Target, a bacterial DUF1330 domain-containing protein: MAEDNERGYIYVEIEVTDPDNYRAHYMSRSTPAVQKYGGRFLVRGGEYTAASGDPGSNRIVILEFDSYDQALAFYQSPEYQEAMTHRNKYSVCHRYTIHRGSA

Starting binder, an antibody Fv: VH: QVQLVQSGAEVKKPGSSVKVSCKASGYNFSYYNIHWVRQAPGQGLEWMGWILPLFNRTQYNEKFKGRVTITADKSTSTAYMELSSLRSEDTAVYYCARDLFYLDYWGQGTTVTVSS VL: DIQMTQSPSSLSASVGDRVTITCKASQNEFIGLAWYQQKPGKAPKSLISSIDGLQSGVPSRFSGSGSGTDFTLTISSLQPEDFATYFCQQQYNMIYTFGQGTKVEIK

Predicted starting complex, target first:
């Protein structure tokens, strides 16, 4: 309860506009940055099914971190900030949210 | 501007331990891994491990498992490497280095000599 | 299980020569291969990151290339200050590995 280890989650909805350069310049940087901060990919652009609402066609990424603070620190990290400059060149990020998980 | 300054040379006896310091300045210490890399006389570079100071996350080269401990003190912006159970083969120059996708800034090196 | 095989272990060259050093990596995933220069009695200095990314202040005669597991450092016209030992370095799963080094000597 007071000692709950609330995990951190990152939800990303992204439209990849240049797949080759996105992989070569963004993913090559963001993947090590995630690993450095102890993050885990729960969803990484995998298949999804429209159950309700507008399904969209964008790439979905879901990350899990041991804590909300680790997820925030990952986003603020020099590695991710550098990776993001490449993300911005080769994709359109429609949503990037960092969530405090429930206990 | 980024600077890594290491402690001075050490002469040690076999079986003892050594602790080398690396004081960082000119950047946000907590957010960058510090690596330790050693070089025996006439030999190549050997990676020993890293620490991410922000969360005390570490990774070690399996070769040194159980003998090396890497720590960091965020309040003094200083990283440490302690190597125990020293042998003559541990005679080397020990470098600290900052990581941003690669080892971008290096300390001046600390010579550790293990002799009886 | 990471290994870097660097070749040649040494070479002799003259000022103005084109020099090529190769590294072969044991893994091919999202790796950033880097190159370092080390002069006697000095700490290594970063030259190239991310295979071909030239570091600030490094002369344009240095270039990196490669794909898969095969990577190359090229010095297009060797200068007197380029006589040194060169190391490649790979990272995989947060484990760092150096090649054994290539010593470039004056002929």
């Amino acid at each position: 309860m007071a000692e709950d280890n609330e995990r951190g989650y990152i939800y990303v909805e992204i439209e990849v506009t240049d797949p080759d350069n996105y992989r070569a310049h963004y993913m090559s940087r963001s993947t090590p940055a995630v690993q450095k901060y102890g993050g885990r990919f729960l969803v990484r652009g995998g298949e999804y099914t429209a159950a309700s609402g507008d399904p969209g066609s964008n790439r979905i990424v879901i990350l899990e971190f041991d804590s909300y603070d680790q997820a925030l620190a990952f986003y603020q990290s020099p590695e991710y900030q550098e990776a993001m400059t490449h993300r911005n060149k080769y994709s359109v990020c429609h949503r990037y949210t960092i969530h405090r998980g429930s206990a | 501007q980024v600077q890594l300054v290491q402690s001075g040379a050490e002469v040690k006896k076999p079986g003892s331990s050594v602790k080398v310091s690396c004081k960082a300045s000119g950047y946000n210490f907590s957010y960058y891994n510090i690596h330790w890399v050693r070089q025996a006389p006439g030999q190549g570079l050997e990676w020993m491990g890293w620490i991410l100071p922000l969360f005390n996350r570490t990774q070690y080269n399996e070769k040194f498992k159980g003998r090396v401990t890497i720590t960091a003190d965020k309040s003094t912006s200083t990283a440490y490497m302690e190597l125990s159970s020293l042998r003559s083969e541990d005679t080397a120059v020990y470098y600290c280095a900052r990581d941003l996708f690669y080892l971008d800034y290096w300390g001046q090196g600390t010579t550790v000599t293990v002799s009886s | 299980d990471i290994q870097m095989t660097q070749s040649p272990s040494s070479l002799s060259a003259s000022v103005g020569d084109r020099v090529t050093i190769t590294c072969k990596a044991s893994q091919n995933e999202f790796i950033g291969l880097a190159w370092y220069q080390q002069k006697p009695g000095k700490a290594p200095k970063s030259l190239i990151s991310s295979i071909d990314g030239l570091q600030s202040g490094v002369p344009s005669r240095f270039s990196g290339s490669g794909s898969g597991t095969d990577f190359t450092l090229t010095i297009s016209s060797l200068q007197p200050e380029d006589f040194a030992t060169y190391f490649c370095q790979q990272q995989y799963n947060m484990i760092y590995t150096f090649g054994q080094g290539t010593k470039v000597e004056i002929k």

The site is largely helical, with Arg29, Lys36 and Tyr37 in one stretch and Pro78, Glu79 and Glu82 in another. Binder residues are marked HC (heavy chain) or LC (light chain) and numbered sequentially along each chain; unmarked residues are the target's. All structures and outcomes here are predictions, with no measurements behind them. Each variant is compared with the parent, the best design so far.

## Variant 1

What does HC Asn33Asp do? Its predicted effect is positive, and it joins the parent. In CDR-H1, asparagine only rests against Lys36, whereas the similarly sized aspartate adds a salt bridge. HC Trp50 and LC Tyr96 also engage that lysine as LC Met94 leaves it. These gains probably outweigh the nearby like charge of Glu79.

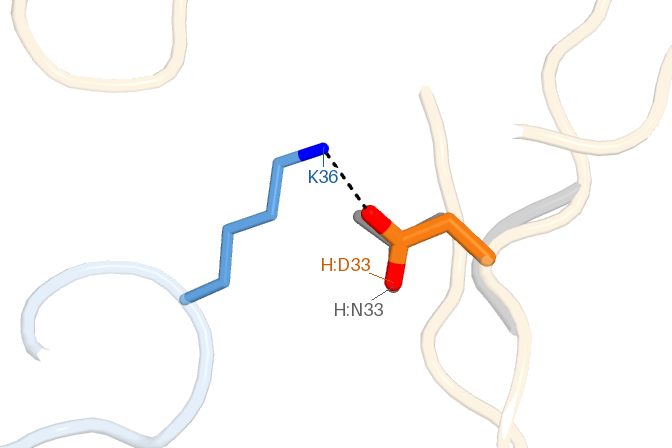
HC Asn33Asp beside Lys36, with the old side chain gray, the new one orange and target residues blue. Only one of the repeated predictions is pictured each time, with dashes for its possible hydrogen bonds; the text goes by what most predictions agree on, which may be fewer bonds.

## Variant 2

How does HC Leu54Arg fare? It is expected to be a much weaker binder. The CDR-H2 leucine only grazes Tyr37 and Ala73, and the variant has no reliable modelled placement, so contacts leave the drop unexplained.

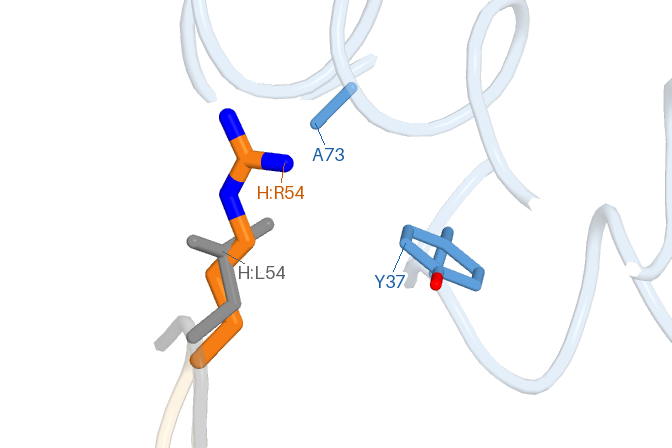
HC Leu54Arg near Tyr37 and Ala73.

## Variant 3

What follows from LC Phe30Leu? The predicted effect is about neutral, and the parent stays. The CDR-L1 ring brushes Met27, Thr31 and Pro32; leucine instead meets Arg23, while LC Ser50 gains a hydrogen bond to Arg29. The exchange seems roughly even.

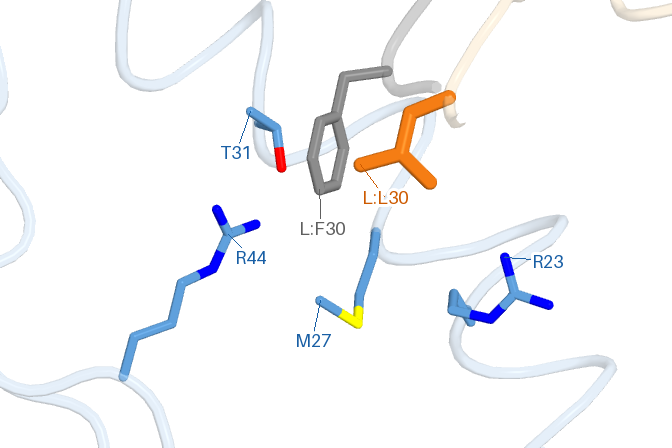
LC Phe30Leu with Arg23, Met27, Thr31 and Arg44.

## Variant 4

What happens with HC Leu52Gly + HC Leu54Phe + HC Leu100Val + HC Phe101Leu? The predicted effect is strongly negative, and no dependable complex emerges. Side chains covering Tyr37 from CDR-H2, and Arg29, Pro78, Glu79 and Glu82 from CDR-H3, shrink together. Lost packing is plausible, but no single change can be blamed.

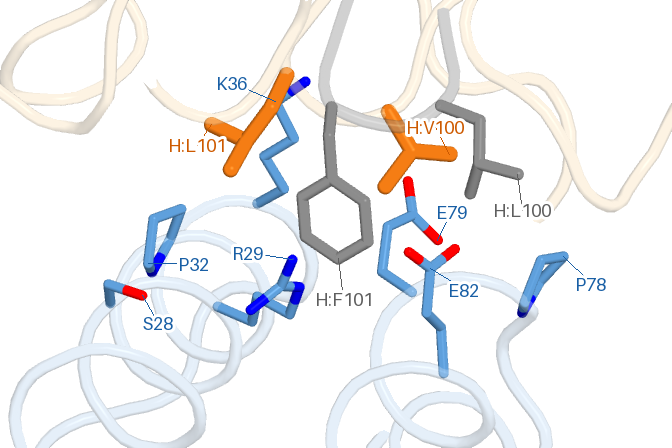
HC Phe101Leu + HC Leu100Val laid onto the parent's pose, near Arg29, Pro78, Glu79 and Glu82.

## Variant 5

What does HC Leu100Phe do? This variant is expected to be a stronger binder and becomes the parent. The CDR-H3 leucine lies against Pro78 and Glu79; phenylalanine keeps those contacts and reaches Glu82. Its broad ring probably covers more of this helix.

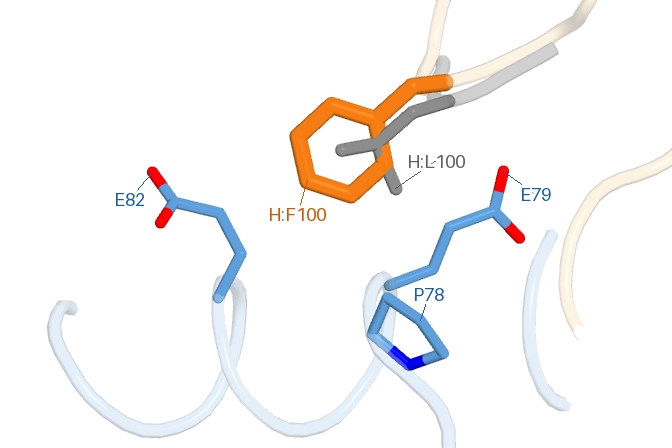
HC Leu100Phe with Pro78, Glu79 and Glu82.

## Variant 6

And HC Phe101Met, next door? The predicted effect is negative. Methionine still touches Arg29, Glu79 and Glu82, but the backbone hydrogen bond with Glu79 disappears. A flexible chain may position the loop less well than a rigid ring.

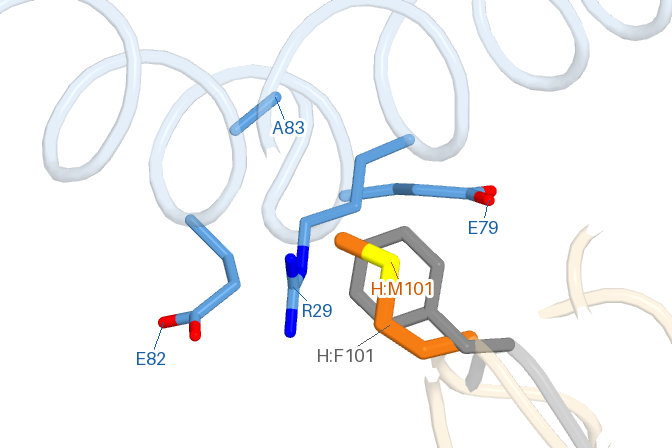
HC Phe101Met with Arg29, Glu79, Glu82 and Ala83.

## Variant 7

How does HC Tyr31Lys + HC Phe55Tyr + HC Asp99Glu + LC Tyr96Gln fare? A far weaker binder is expected, with no trustworthy placement. In the parent, HC Tyr31 meets Ser77 and Pro78, and HC Phe55 covers Tyr37, Gln70 and Ala73. HC Asp99 forms a salt bridge with Lys36, to which LC Tyr96 hydrogen-bonds. Disturbing the lysine's partners could matter, though the changes cannot be separated.

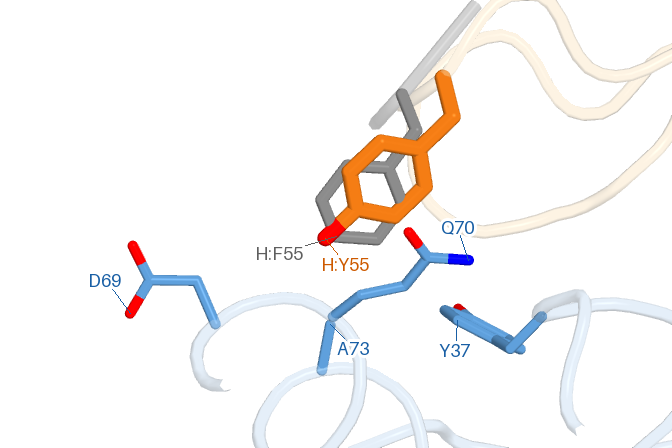
HC Phe55Tyr with Tyr37, Asp69, Gln70 and Ala73.

## Variant 8

What comes of HC Arg57Trp? Its predicted effect is strongly negative. The CDR-H2 arginine hydrogen-bonds to the backbone of Gln35 and Lys36 and lies along Lys36, Tyr37 and Gly38. Tryptophan touches Tyr37 and Gln70 without those bonds, and Lys36 also loses its HC Trp50 contact and LC Tyr96 hydrogen bond. Arginine's reach and donor groups probably suit the exposed carbonyls at this helix end.

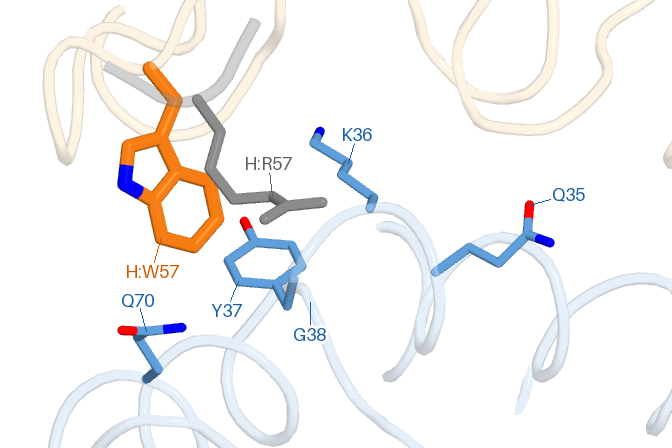
HC Arg57Trp with Gln35, Lys36, Tyr37, Gly38 and Gln70.

## Variant 9

What about HC Phe101Trp? It is expected to be a weaker binder. Tryptophan retains the packing against Arg29, Glu79 and Glu82 and adds a hydrogen bond to Glu82, but LC Gln91 leaves Pro32. As with methionine, the backbone bond with Glu79 goes, suggesting that phenylalanine's shape seats the loop better.

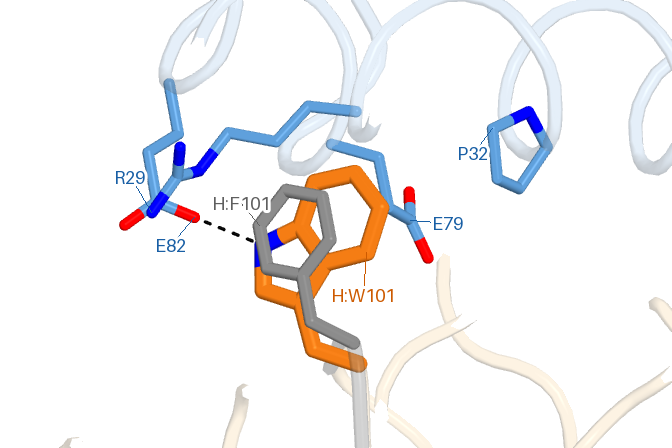
HC Phe101Trp with Arg29, Pro32, Glu79 and Glu82.

## Variant 10

What does HC Asp33Glu do? The predicted effect is roughly neutral, so aspartate stays. Either acid touches Lys36 and forms a salt bridge with it, so charge seems to matter more than length.

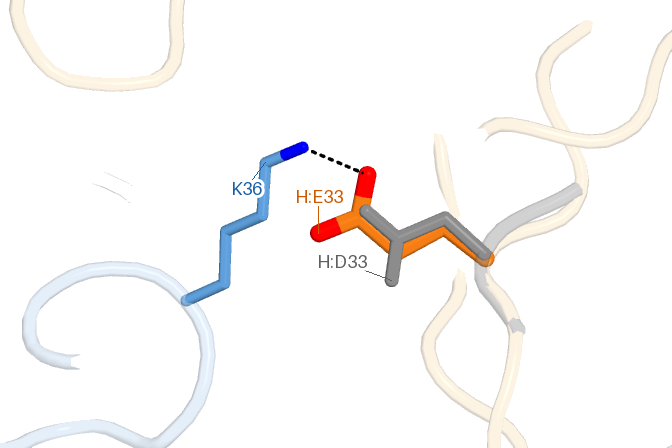
HC Asp33Glu beside Lys36.

## Variant 11

How does HC Trp50Asp fare? A much weaker binder is expected. The CDR-H2 tryptophan rests against Lys36, while aspartate finds no lasting partner. Despite new contacts elsewhere, HC Phe55 leaves Tyr37 and HC Arg57 loses its bond to the Gln35 backbone. A short acid apparently cannot replace the ring's bulk.

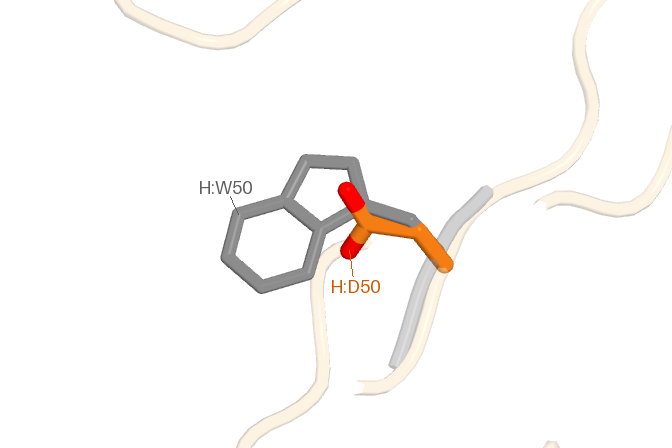
HC Trp50Asp, with the parent laid onto the new pose and no target residue close enough to draw.

## Variant 12

What follows from HC Tyr31Trp + HC Leu52Met + HC Leu54Arg + HC Phe101Leu? The predicted effect is strongly negative. The replaced residues contact Pro78, Tyr37, Arg29 and their neighbours, and the new arrangement is too uncertain to read. HC Leu54Arg does similar harm alone and may suffice here.

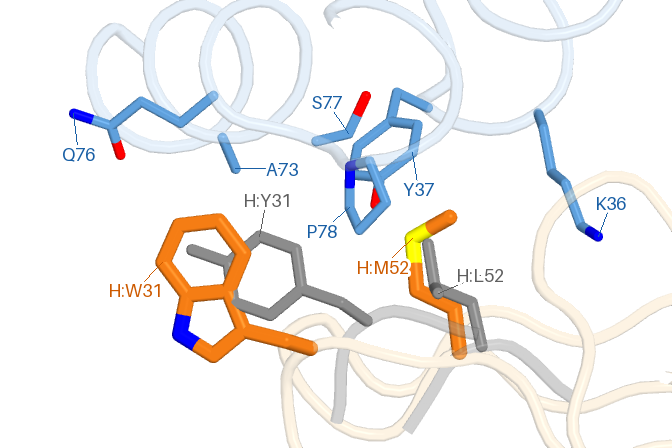
HC Tyr31Trp + HC Leu52Met near Lys36, Tyr37, Ser77 and Pro78.

## Variant 13

What happens with HC Asp33Glu + HC Leu52Pro + HC Asp99Asn + LC Asn93Phe? It is expected to be a far weaker binder, and cannot be placed reliably. HC Asp99Asn removes a charge paired with Lys36, and proline may distort CDR-H2 beside Tyr37. Neither is isolated, though both look likelier causes than HC Asp33Glu, neutral alone, or replacing LC Asn93, which only skims Gln35.

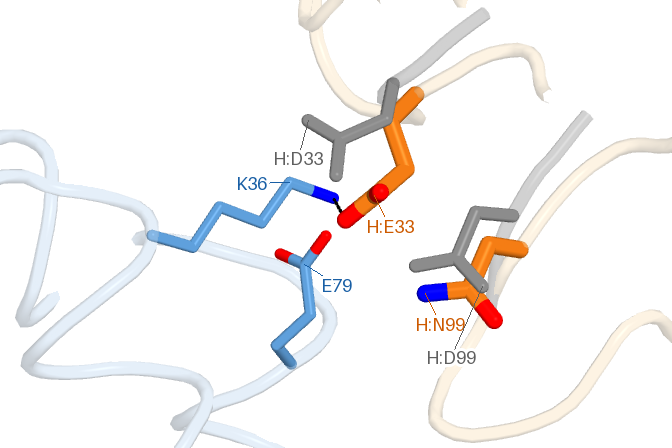
HC Asp33Glu + HC Asp99Asn with Lys36 and Glu79.

## Variant 14

What comes of HC Asn28Asp + HC Tyr31Ser + LC Gly32Leu + LC Gly53Glu? The predicted effect is positive, and all four changes enter the parent. Neither glycine has a stable target contact. Now LC Leu32 in CDR-L1 lies against Ser28 and Arg29, LC Glu53 in CDR-L2 forms a salt bridge with Arg29, and LC Ser50 hydrogen-bonds to the same arginine.

HC Ser31 keeps the Pro78 contact but gives up Ser77, while HC position 28 has no steady partner before or after. Surrounding Arg29 plausibly explains the gain, but the credit belongs to the set.

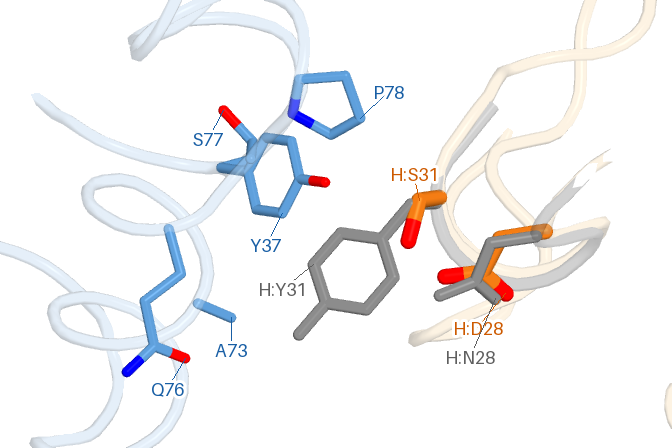
HC Tyr31Ser + HC Asn28Asp with Tyr37, Gln76, Ser77 and Pro78.

## Variant 15

What does LC Asn93Thr do? Predicted binding is about unchanged, and the parent stays. In this parent the CDR-L3 asparagine hydrogen-bonds to Gln35, which threonine scarcely reaches. That bond seems to contribute little, perhaps because water can replace it.

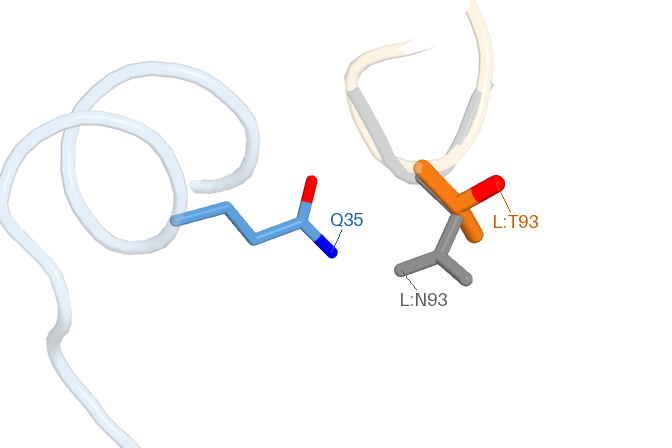
LC Asn93Thr beside Gln35.

## Variant 16

And HC Ser31Thr? The predicted effect is essentially neutral, so serine remains. Both small residues touch Pro78, and threonine's added backbone hydrogen bond with Tyr37 brings no evident benefit.

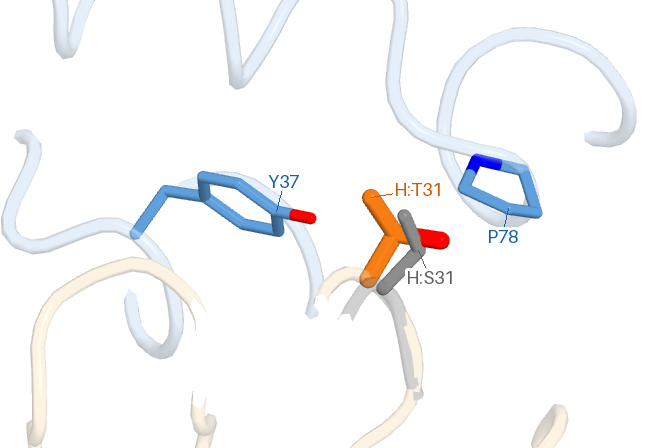
HC Ser31Thr with Tyr37 and Pro78.

## Variant 17

How does HC Leu52Phe fare? It is expected to be a much weaker binder. Leucine sits against Tyr37; phenylalanine also reaches Lys36, but HC Trp50 loses that lysine and HC Ser31 loses Pro78. The larger ring probably crowds its neighbours out of place.

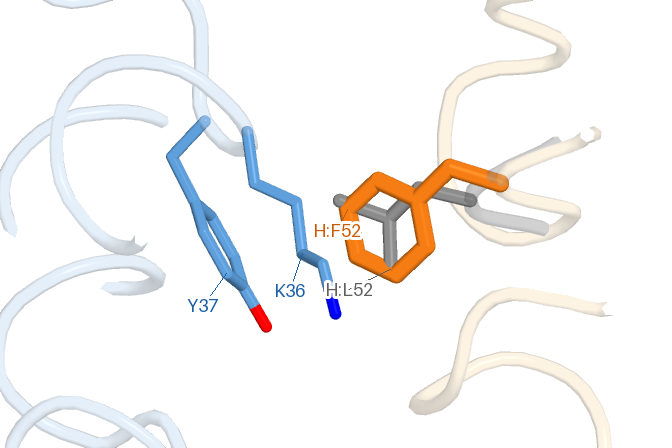
HC Leu52Phe with Lys36 and Tyr37.

## What the predictions favor

The best design is variant 14, expected to be a much stronger binder than the start. It carries HC Asn28Asp + HC Tyr31Ser + HC Asn33Asp + HC Leu100Phe + LC Gly32Leu + LC Gly53Glu.

Its sequence: VH: QVQLVQSGAEVKKPGSSVKVSCKASGYDFSSYDIHWVRQAPGQGLEWMGWILPLFNRTQYNEKFKGRVTITADKSTSTAYMELSSLRSEDTAVYYCARDFFYLDYWGQGTTVTVSS VL: DIQMTQSPSSLSASVGDRVTITCKASQNEFILLAWYQQKPGKAPKSLISSIDELQSGVPSRFSGSGSGTDFTLTISSLQPEDFATYFCQQQYNMIYTFGQGTKVEIK

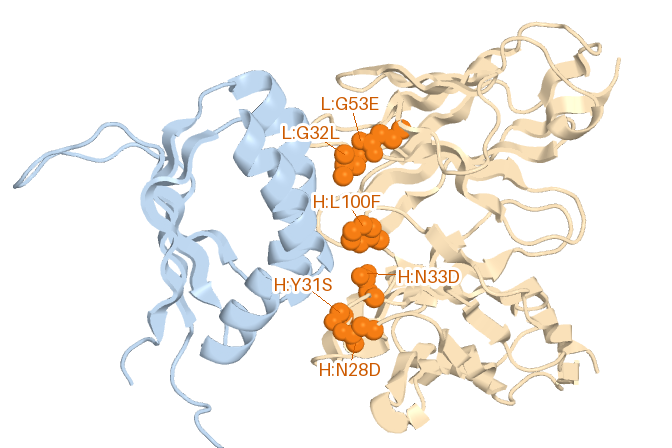
The final complex, target pale blue and binder pale orange, with side chains that differ from the start as orange spheres.

The predictions favor surrounding the target's basic residues with both opposite charge and packing. Lys36 takes an acid at HC 33, alongside HC Asp99, HC Trp50 and LC Tyr96. Arg29 takes LC Leu32 and LC Glu53, though these are supported only as part of a set. Phenylalanines at HC 100 and HC 101 suit the helix bearing Pro78, Glu79 and Glu82. HC Leu52 and HC Phe55 cover Tyr37, while HC Arg57 holds the adjacent backbone.

HC 31, LC 30 and LC 93 tolerate the modest swaps tried. The predictions argue against arginine at HC 54, phenylalanine at HC 52, methionine or tryptophan at HC 101, and giving up the ring of HC Trp50 or the hydrogen bonds of HC Arg57.